User: The target is a DUF1127 domain-containing protein from Sulfitobacter sp. SK012.

Target sequence: MAYYNETASWTHSISSRAAAFFDAISLRYRQNRAYNTTLNELAVLNSRELSDLGLHRSELRNVASEAAAKVK

Starting antibody Fv, numbered sequentially along each chain: VH: EVKLVESEGGLVQPGSSMKFSCTASGFSIIKYGMAWVRQVPGKGLEWVANILSIIGLTDYLDSLKSRFIISRDNAKNILYLQMSSLKSEDTATYYCARSPSEDGLGYWGQGTTLTVSS VL: DIVMTQSQKFMSTSVGDRVSVTCKASQNNEKYIAWYQQKPGQSPKALIYSISNRYSGVPDRFTGSGSGTDFTLTINNVQSEDLAYFCQQKHFLRWTFGGGTKLEIK

Predicted starting complex, target first:
């Protein structure tokens, strides 16, 4: 049986790409979940409650985006 | 009466860890943005970290985020700052602060002093 | 990140004077500009939020103004205490303070 580096590199490259693809999908799911959770929890607050948190209603989507971006 | 009381400060050696607590009374920290701010004697104010207690979302001064952790216990109404790998430049008075709101005054604790020295 | 610059570290003045403390932001963030006062040996006290709005209980001798990247705290009828004044901006959860301006009362 003859193997050579091209064949082993090819199969390794496919396996590495599949793992990276799954990791990327998983990350996007967790980030999207963090975005929606943050937005939903903050959106039900009135302007006084948001002000007490140091937030304005116009910032909520940006805050949710930052929460999502911090997910690893 | 709104009150913020930081735990006792201390003298530690470089490389050590330290944890400050801040006990809040007269309001519930879950409803507010909470922060740590520090000040080297004779110098200006430096923001360390902030937490939205309701959702646990945090942010930090970039140079500190690998070593400092802000957290809270909403049931006990306590804010925390865990500091690790301390350096001499971390020597400062640390203030616990409630984010100011449109209808309320910003409240600060009296401060607690950390000294990092050999 | 936004940098807040207070170019004058010290300002000499007298009781009763009018002084202007300036602050420059590296980027426009007019919505979230605040001013703080700190007395010697005390923690900071909030004076102004959103450029020009006084917090409850703050005397009207403190006036905030500015636009774009240039902001000013005007203090009328300066009192007899040595006081420091700091500008601050916030961008979501992040806070940035100016270096502070200390009034030296003659």

All structures and outcomes here are computed predictions, untested by experiment.

What happens with VH Tyr32Asp, VH Leu57Ile and VL Tyr32Val together?

Advisor: This mutant is predicted to be harmful, so the starting design remains the working design. Originally, VH Tyr32 rests against target Asp52, VH Leu57 against target Ala67, and VL Tyr32 hydrogen-bonds to target Glu59. The mutant has no reliable pose. Placing an aspartate beside target Asp52 could cause repulsion, but any of the mutations might be responsible.

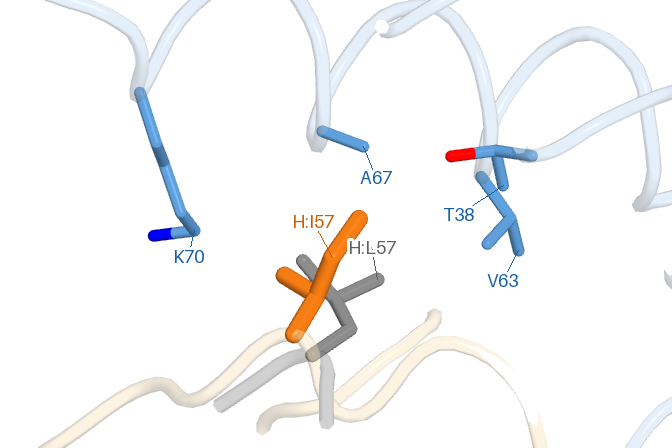
VH Leu57Ile overlaid on the earlier pose near target Val63, Ala67 and Lys70, with the old side chain gray, the new one orange and target residues blue. Here and below, any dashes link polar atoms that lie close in one sampled model; a bond that most other predictions lack is treated as absent in the text.

User: What about VL Phe92Leu?

Advisor: It is predicted to be very helpful and becomes the working design. Phenylalanine packs against target Glu59, Asn62 and Val63. Leucine keeps those contacts and adds Glu66, while neighboring VL Leu93 now meets target Val63. A smaller, flexible hydrophobic side chain seems to fit this helix face better than a rigid ring.

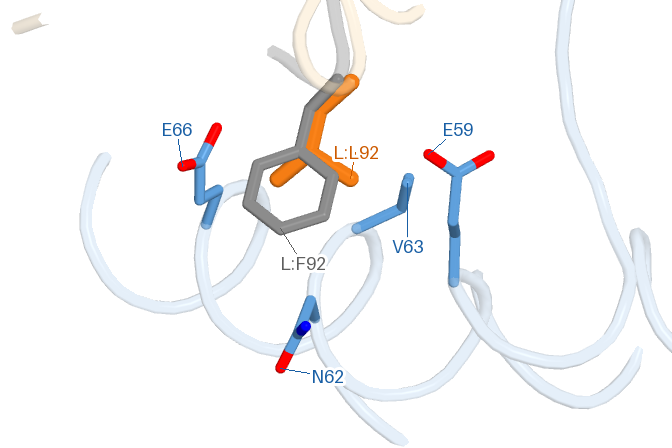
VL Phe92Leu beside target Glu59, Asn62, Val63 and Glu66.

User: And VH Ile54Trp with VL Leu92His?

Advisor: The pair is predicted to be very harmful. VH Ile54 lies against target Leu53 and VL Leu92 along the target helix, but the mutant cannot be placed with confidence. Tryptophan may be too bulky, or histidine too polar and rigid.

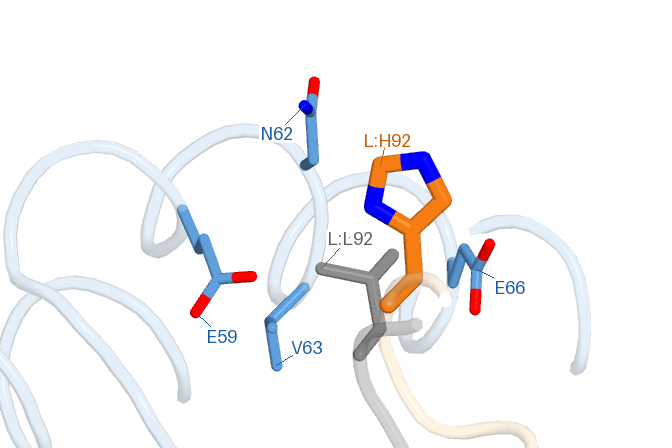
VL Leu92His overlaid on the earlier pose beside target Glu59, Asn62, Val63 and Glu66.

User: How do VH Asp59Gln and VL Leu92Asp fare?

Advisor: They are predicted to be strongly harmful, leaving no dependable pose. VH Asp59 sits near the like charge of target Glu66 but forms a salt bridge with target Lys70, which neutral glutamine cannot do. VL Asp92 would also bring negative charge between target Glu59 and Glu66. Either could explain the decline.

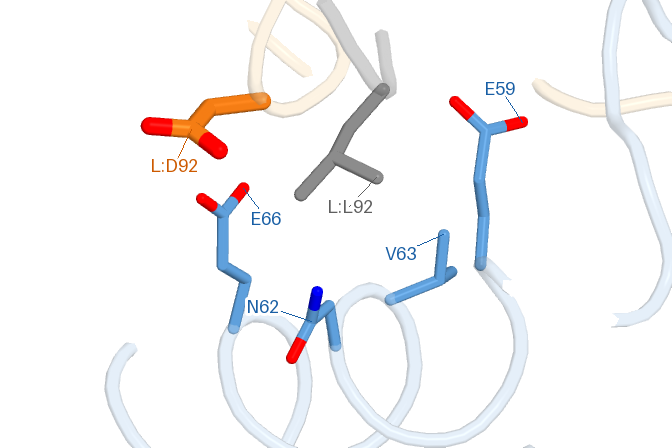
VL Leu92Asp overlaid on the earlier pose near target Glu59, Val63 and Glu66.

User: What does VL Tyr32Arg do alone?

Advisor: It is predicted to be harmless, with no gain, so tyrosine stays. Arginine replaces tyrosine's hydrogen bond and packing at target Glu59 with a salt bridge, while VL Lys90 stops packing against target Gly54. The trade appears roughly even.

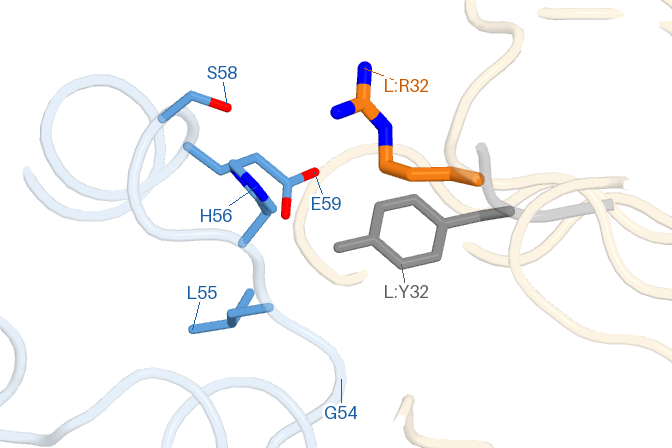
VL Tyr32Arg near target His56, Ser58 and Glu59.

User: And VH Ile30Val?

Advisor: This mutation is predicted to be neutral and is not kept. Both side chains only graze target Leu53, so removing a methyl group probably matters little.

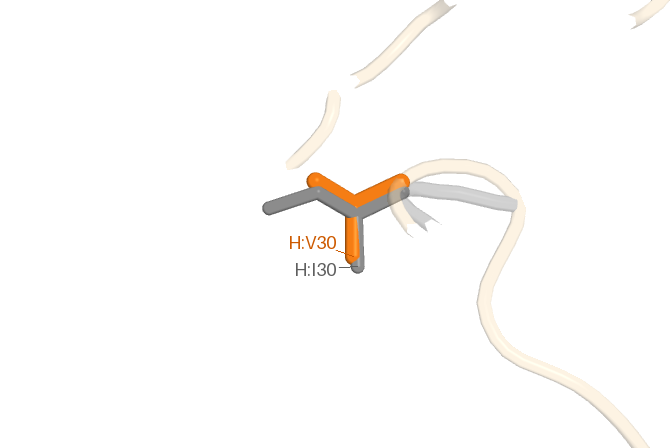
VH Ile30Val, with no target residue close enough to draw.

User: What about VL Leu92Gly?

Advisor: On its own, it is predicted to be severely harmful. Glycine removes the side chain that covers target Glu59, Asn62, Val63 and Glu66, and no trustworthy pose remains. Lost packing is the likely cause, perhaps compounded by a floppier CDR-L3.

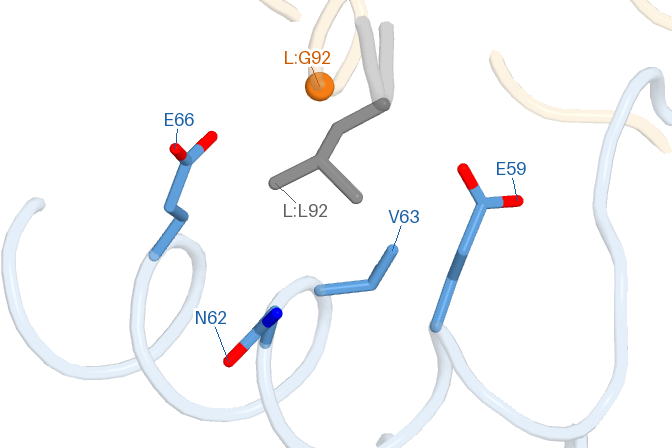
VL Leu92Gly overlaid on the earlier pose beside target Glu59, Asn62, Val63 and Glu66.

User: What comes of VH Ile54Leu with VH Glu102Leu?

Advisor: The combination is predicted to be helpful, and both enter the working design. VH position 54 shifts its packing from target Leu53 to Leu45. VH Leu102 keeps the backbone hydrogen bond to target Ser51 and also packs against it, while VL Lys31 gains a hydrogen bond to target Ser58. Removing an acid near target Asp52 might help, though neither mutation can be credited separately.

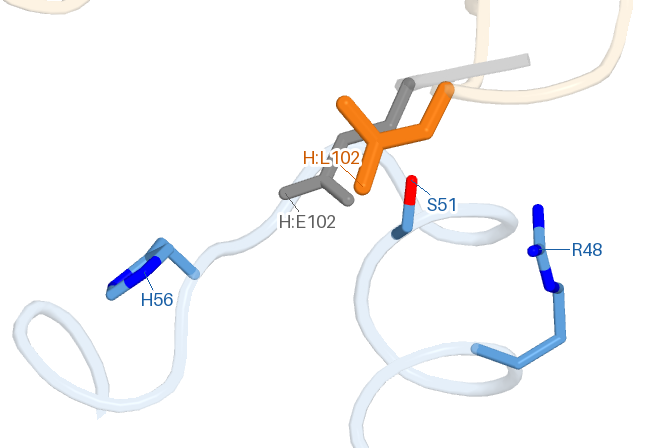
VH Glu102Leu near target Arg48, Ser51 and His56.

User: And VH Tyr32Asn, VH Ser99Ala and VL Tyr32Asn?

Advisor: Together they are predicted to be harmful. The VH and VL tyrosines pack against target Asp52 and Glu59 respectively, whereas the asparagines hardly reach them, and the Glu59 hydrogen bond disappears. VH position 99 is marginal before and after. VH Asp103 also loses its packing on target Arg48, and VL Lys31 its bond to target Ser58. The shorter side chains probably leave the interface looser.

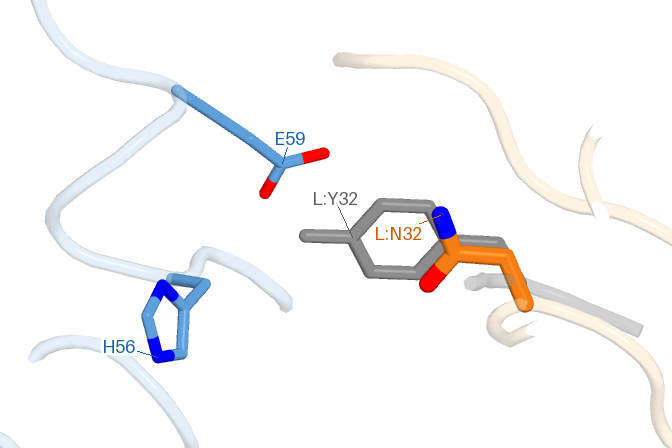
VL Tyr32Asn near target His56 and Glu59.

User: How about VH Leu54Val, VL Lys90Gly and VL Leu92Val?

Advisor: This mutant is predicted to be very harmful, and its pose is uncertain. Glycine cannot reproduce VL Lys90's hydrogen bond to the target Gly54 backbone or its salt bridge with target Glu59. The valines shorten side chains that reach target Leu45 and the helix around Val63. Individual costs cannot be separated.

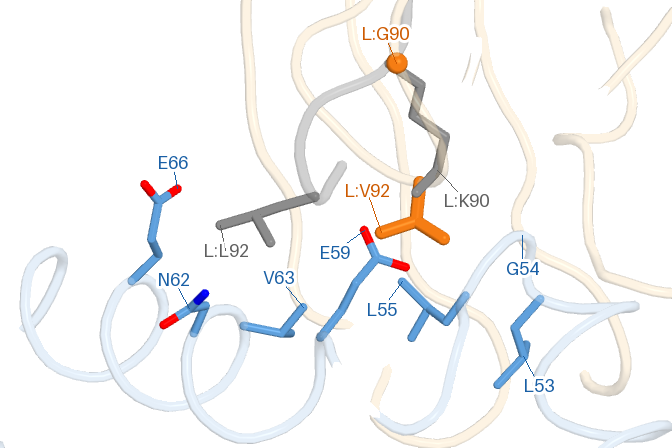
VL Leu92Val and VL Lys90Gly overlaid on the earlier pose near target Gly54, Glu59 and Val63.

User: What of VH Leu52Tyr, VH Ser99Tyr and VL Leu92Gln?

Advisor: The prediction is that they are highly harmful, with no convincing pose. VH Leu52 packs against target Leu53, and VH Ser99 skims target Asp52 to Gly54, so tyrosines might crowd that stretch. Glutamine also puts a polar group where VL Leu92 meets target Val63.

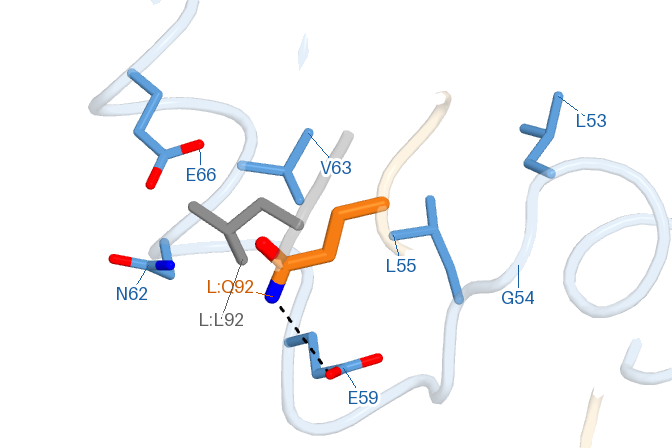
VL Leu92Gln near target Glu59, Asn62, Val63 and Glu66.

User: And VH Thr58Ser?

Advisor: It is predicted to be harmless, and threonine is retained. The backbone hydrogen bond to target Lys70 fades to a slight touch, and VL Lys90 loses its salt bridge with target Glu59. These contacts do not explain the unchanged outcome.

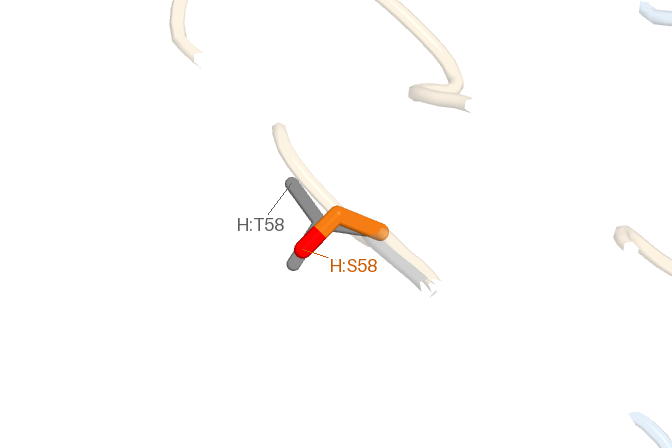
VH Thr58Ser, with no target residue near enough to show.

User: What happens with VH Ser99Pro and VL Tyr32Val?

Advisor: These mutations are predicted to be harmful. Neither new residue holds a steady contact, so the tyrosine's hydrogen bond and packing at target Glu59 are gone. VH Leu54 and Ile55 also leave target Leu45 and Leu42, and VL Lys31 releases target Ser58. New packing by VH Leu57 on target Lys70 and VH Ser101 on target Ser51 apparently cannot compensate. Valine may be too short, or proline may distort CDR-H3.

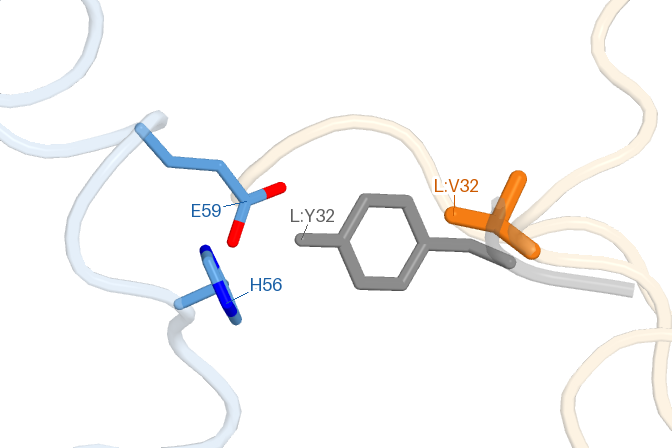
VL Tyr32Val near target His56 and Glu59.

User: What about VH Gly33Leu, VH Leu52Ile and VH Pro100Ala?

Advisor: The set is predicted to be helpful and joins the working design. VH Leu33 preserves glycine's backbone hydrogen bond with target Asp52 and adds packing against target Leu53. VH Ile52 reaches target Leu55 as well as Leu53, and VH Leu54 switches from target Leu45 to Leu53.

VH Ala100 loses proline's faint contacts, but VH Ser99 now hydrogen-bonds to the target Asp52 backbone. VH Leu102 trades packing on target Ser51 for a bond between their backbones, and VH Ser101 stops packing on target Asp52. Better enclosure of target Leu53 plausibly contributes, though no mutation is isolated.

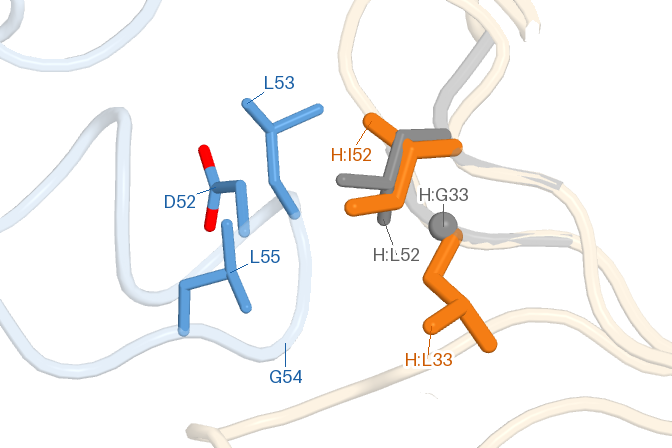
VH Gly33Leu and VH Leu52Ile beside target Asp52, Leu53, Gly54 and Leu55.

User: And VH Ser28Thr, VH Tyr32Phe and VH Leu102Arg?

Advisor: They are predicted to be harmless overall and are not adopted. VH position 28 stays clear of the target, and VH Phe32 still packs against target Asp52, suggesting the hydroxyl is dispensable. VH Arg102 gives up leucine's packing on target Leu55 and one bond to target Ser51, but hydrogen-bonds to target His56.

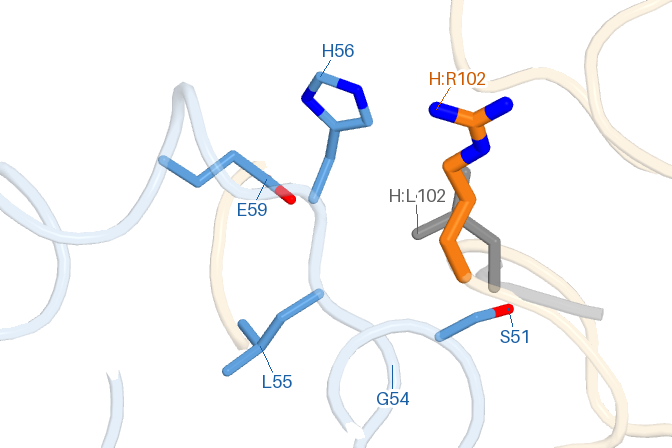
VH Leu102Arg near target Ser51, Leu55 and His56.

User: How does VH Tyr32His with VH Ser101Gly compare?

Advisor: The effect is predicted to be neutral, leaving the working design unchanged. Histidine's ring packs against target Asp52 as tyrosine's does, and VH position 101 only brushes target Ser51 either way. VH Leu102 loses its backbone bonds to Ser51 at no apparent cost.

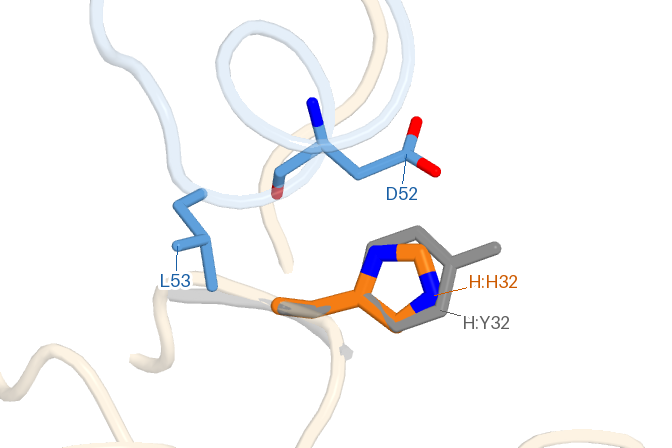
VH Tyr32His beside target Asp52 and Leu53.

User: And VL Lys31Tyr with VL Leu92Asn?

Advisor: This pair is predicted to be harmful. Neither residue at VL position 31 has a steady contact in these poses. Unlike leucine, VL Asn92 only grazes target Glu59, Asn62 and Glu66 and misses Val63, while VL Trp95 loses its packing on target Gly54. The shorter, polar asparagine is the likelier cause.

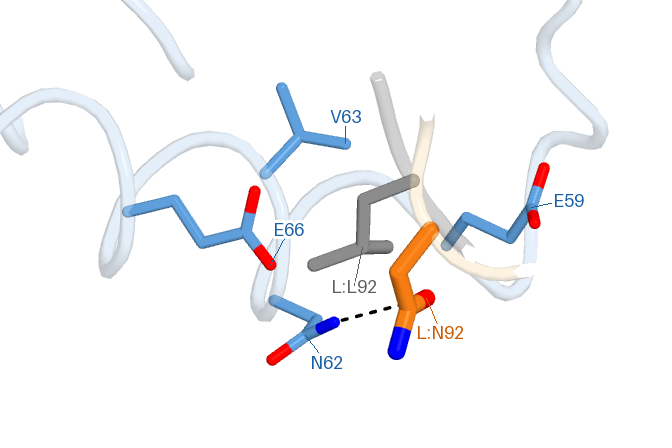
VL Leu92Asn beside target Glu59, Asn62, Val63 and Glu66.

User: Which design is best overall?

Advisor: The working design carrying VL Phe92Leu and VH Gly33Leu, Leu52Ile, Ile54Leu, Pro100Ala and Glu102Leu is predicted to be far better than the start, with a confidently modelled interface.

Its sequence is: VH: EVKLVESEGGLVQPGSSMKFSCTASGFSIIKYLMAWVRQVPGKGLEWVANIISLIGLTDYLDSLKSRFIISRDNAKNILYLQMSSLKSEDTATYYCARSASLDGLGYWGQGTTLTVSS VL: DIVMTQSQKFMSTSVGDRVSVTCKASQNNEKYIAWYQQKPGQSPKALIYSISNRYSGVPDRFTGSGSGTDFTLTINNVQSEDLAYFCQQKHLLRWTFGGGTKLEIK

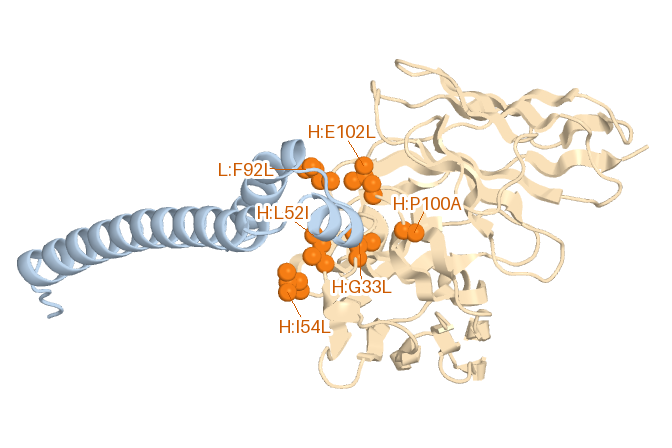
The final complex, with the target pale blue, the binder pale orange and side chains that differ from the start as orange spheres.

User: What does this target want from a binder?

Advisor: Most clearly, the predictions favor leucine at VL 92, against the target helix from Glu59 to Glu66. They also favor aliphatic side chains at VH 33, 52 and 54 around target Leu53, with backbone hydrogen bonding to target Asp52. VH 32 accommodates several rings against Asp52, and VH 102 accepts leucine or arginine near target His56.

At target Glu59, the predictions favor a long polar partner at VL 32, either tyrosine or arginine. VL Lys90, which meets target Gly54 and Glu59, and VH Asp59, paired with target Lys70, look worth keeping, although neither is changed alone.

They disfavor glycine or phenylalanine at VL 92. With less certainty, because the mutations come in groups, they also disfavor valine or polar residues there, short side chains at either position 32, bulky aromatics at VH 52, 54 or 99, and new acids facing the target's acidic residues.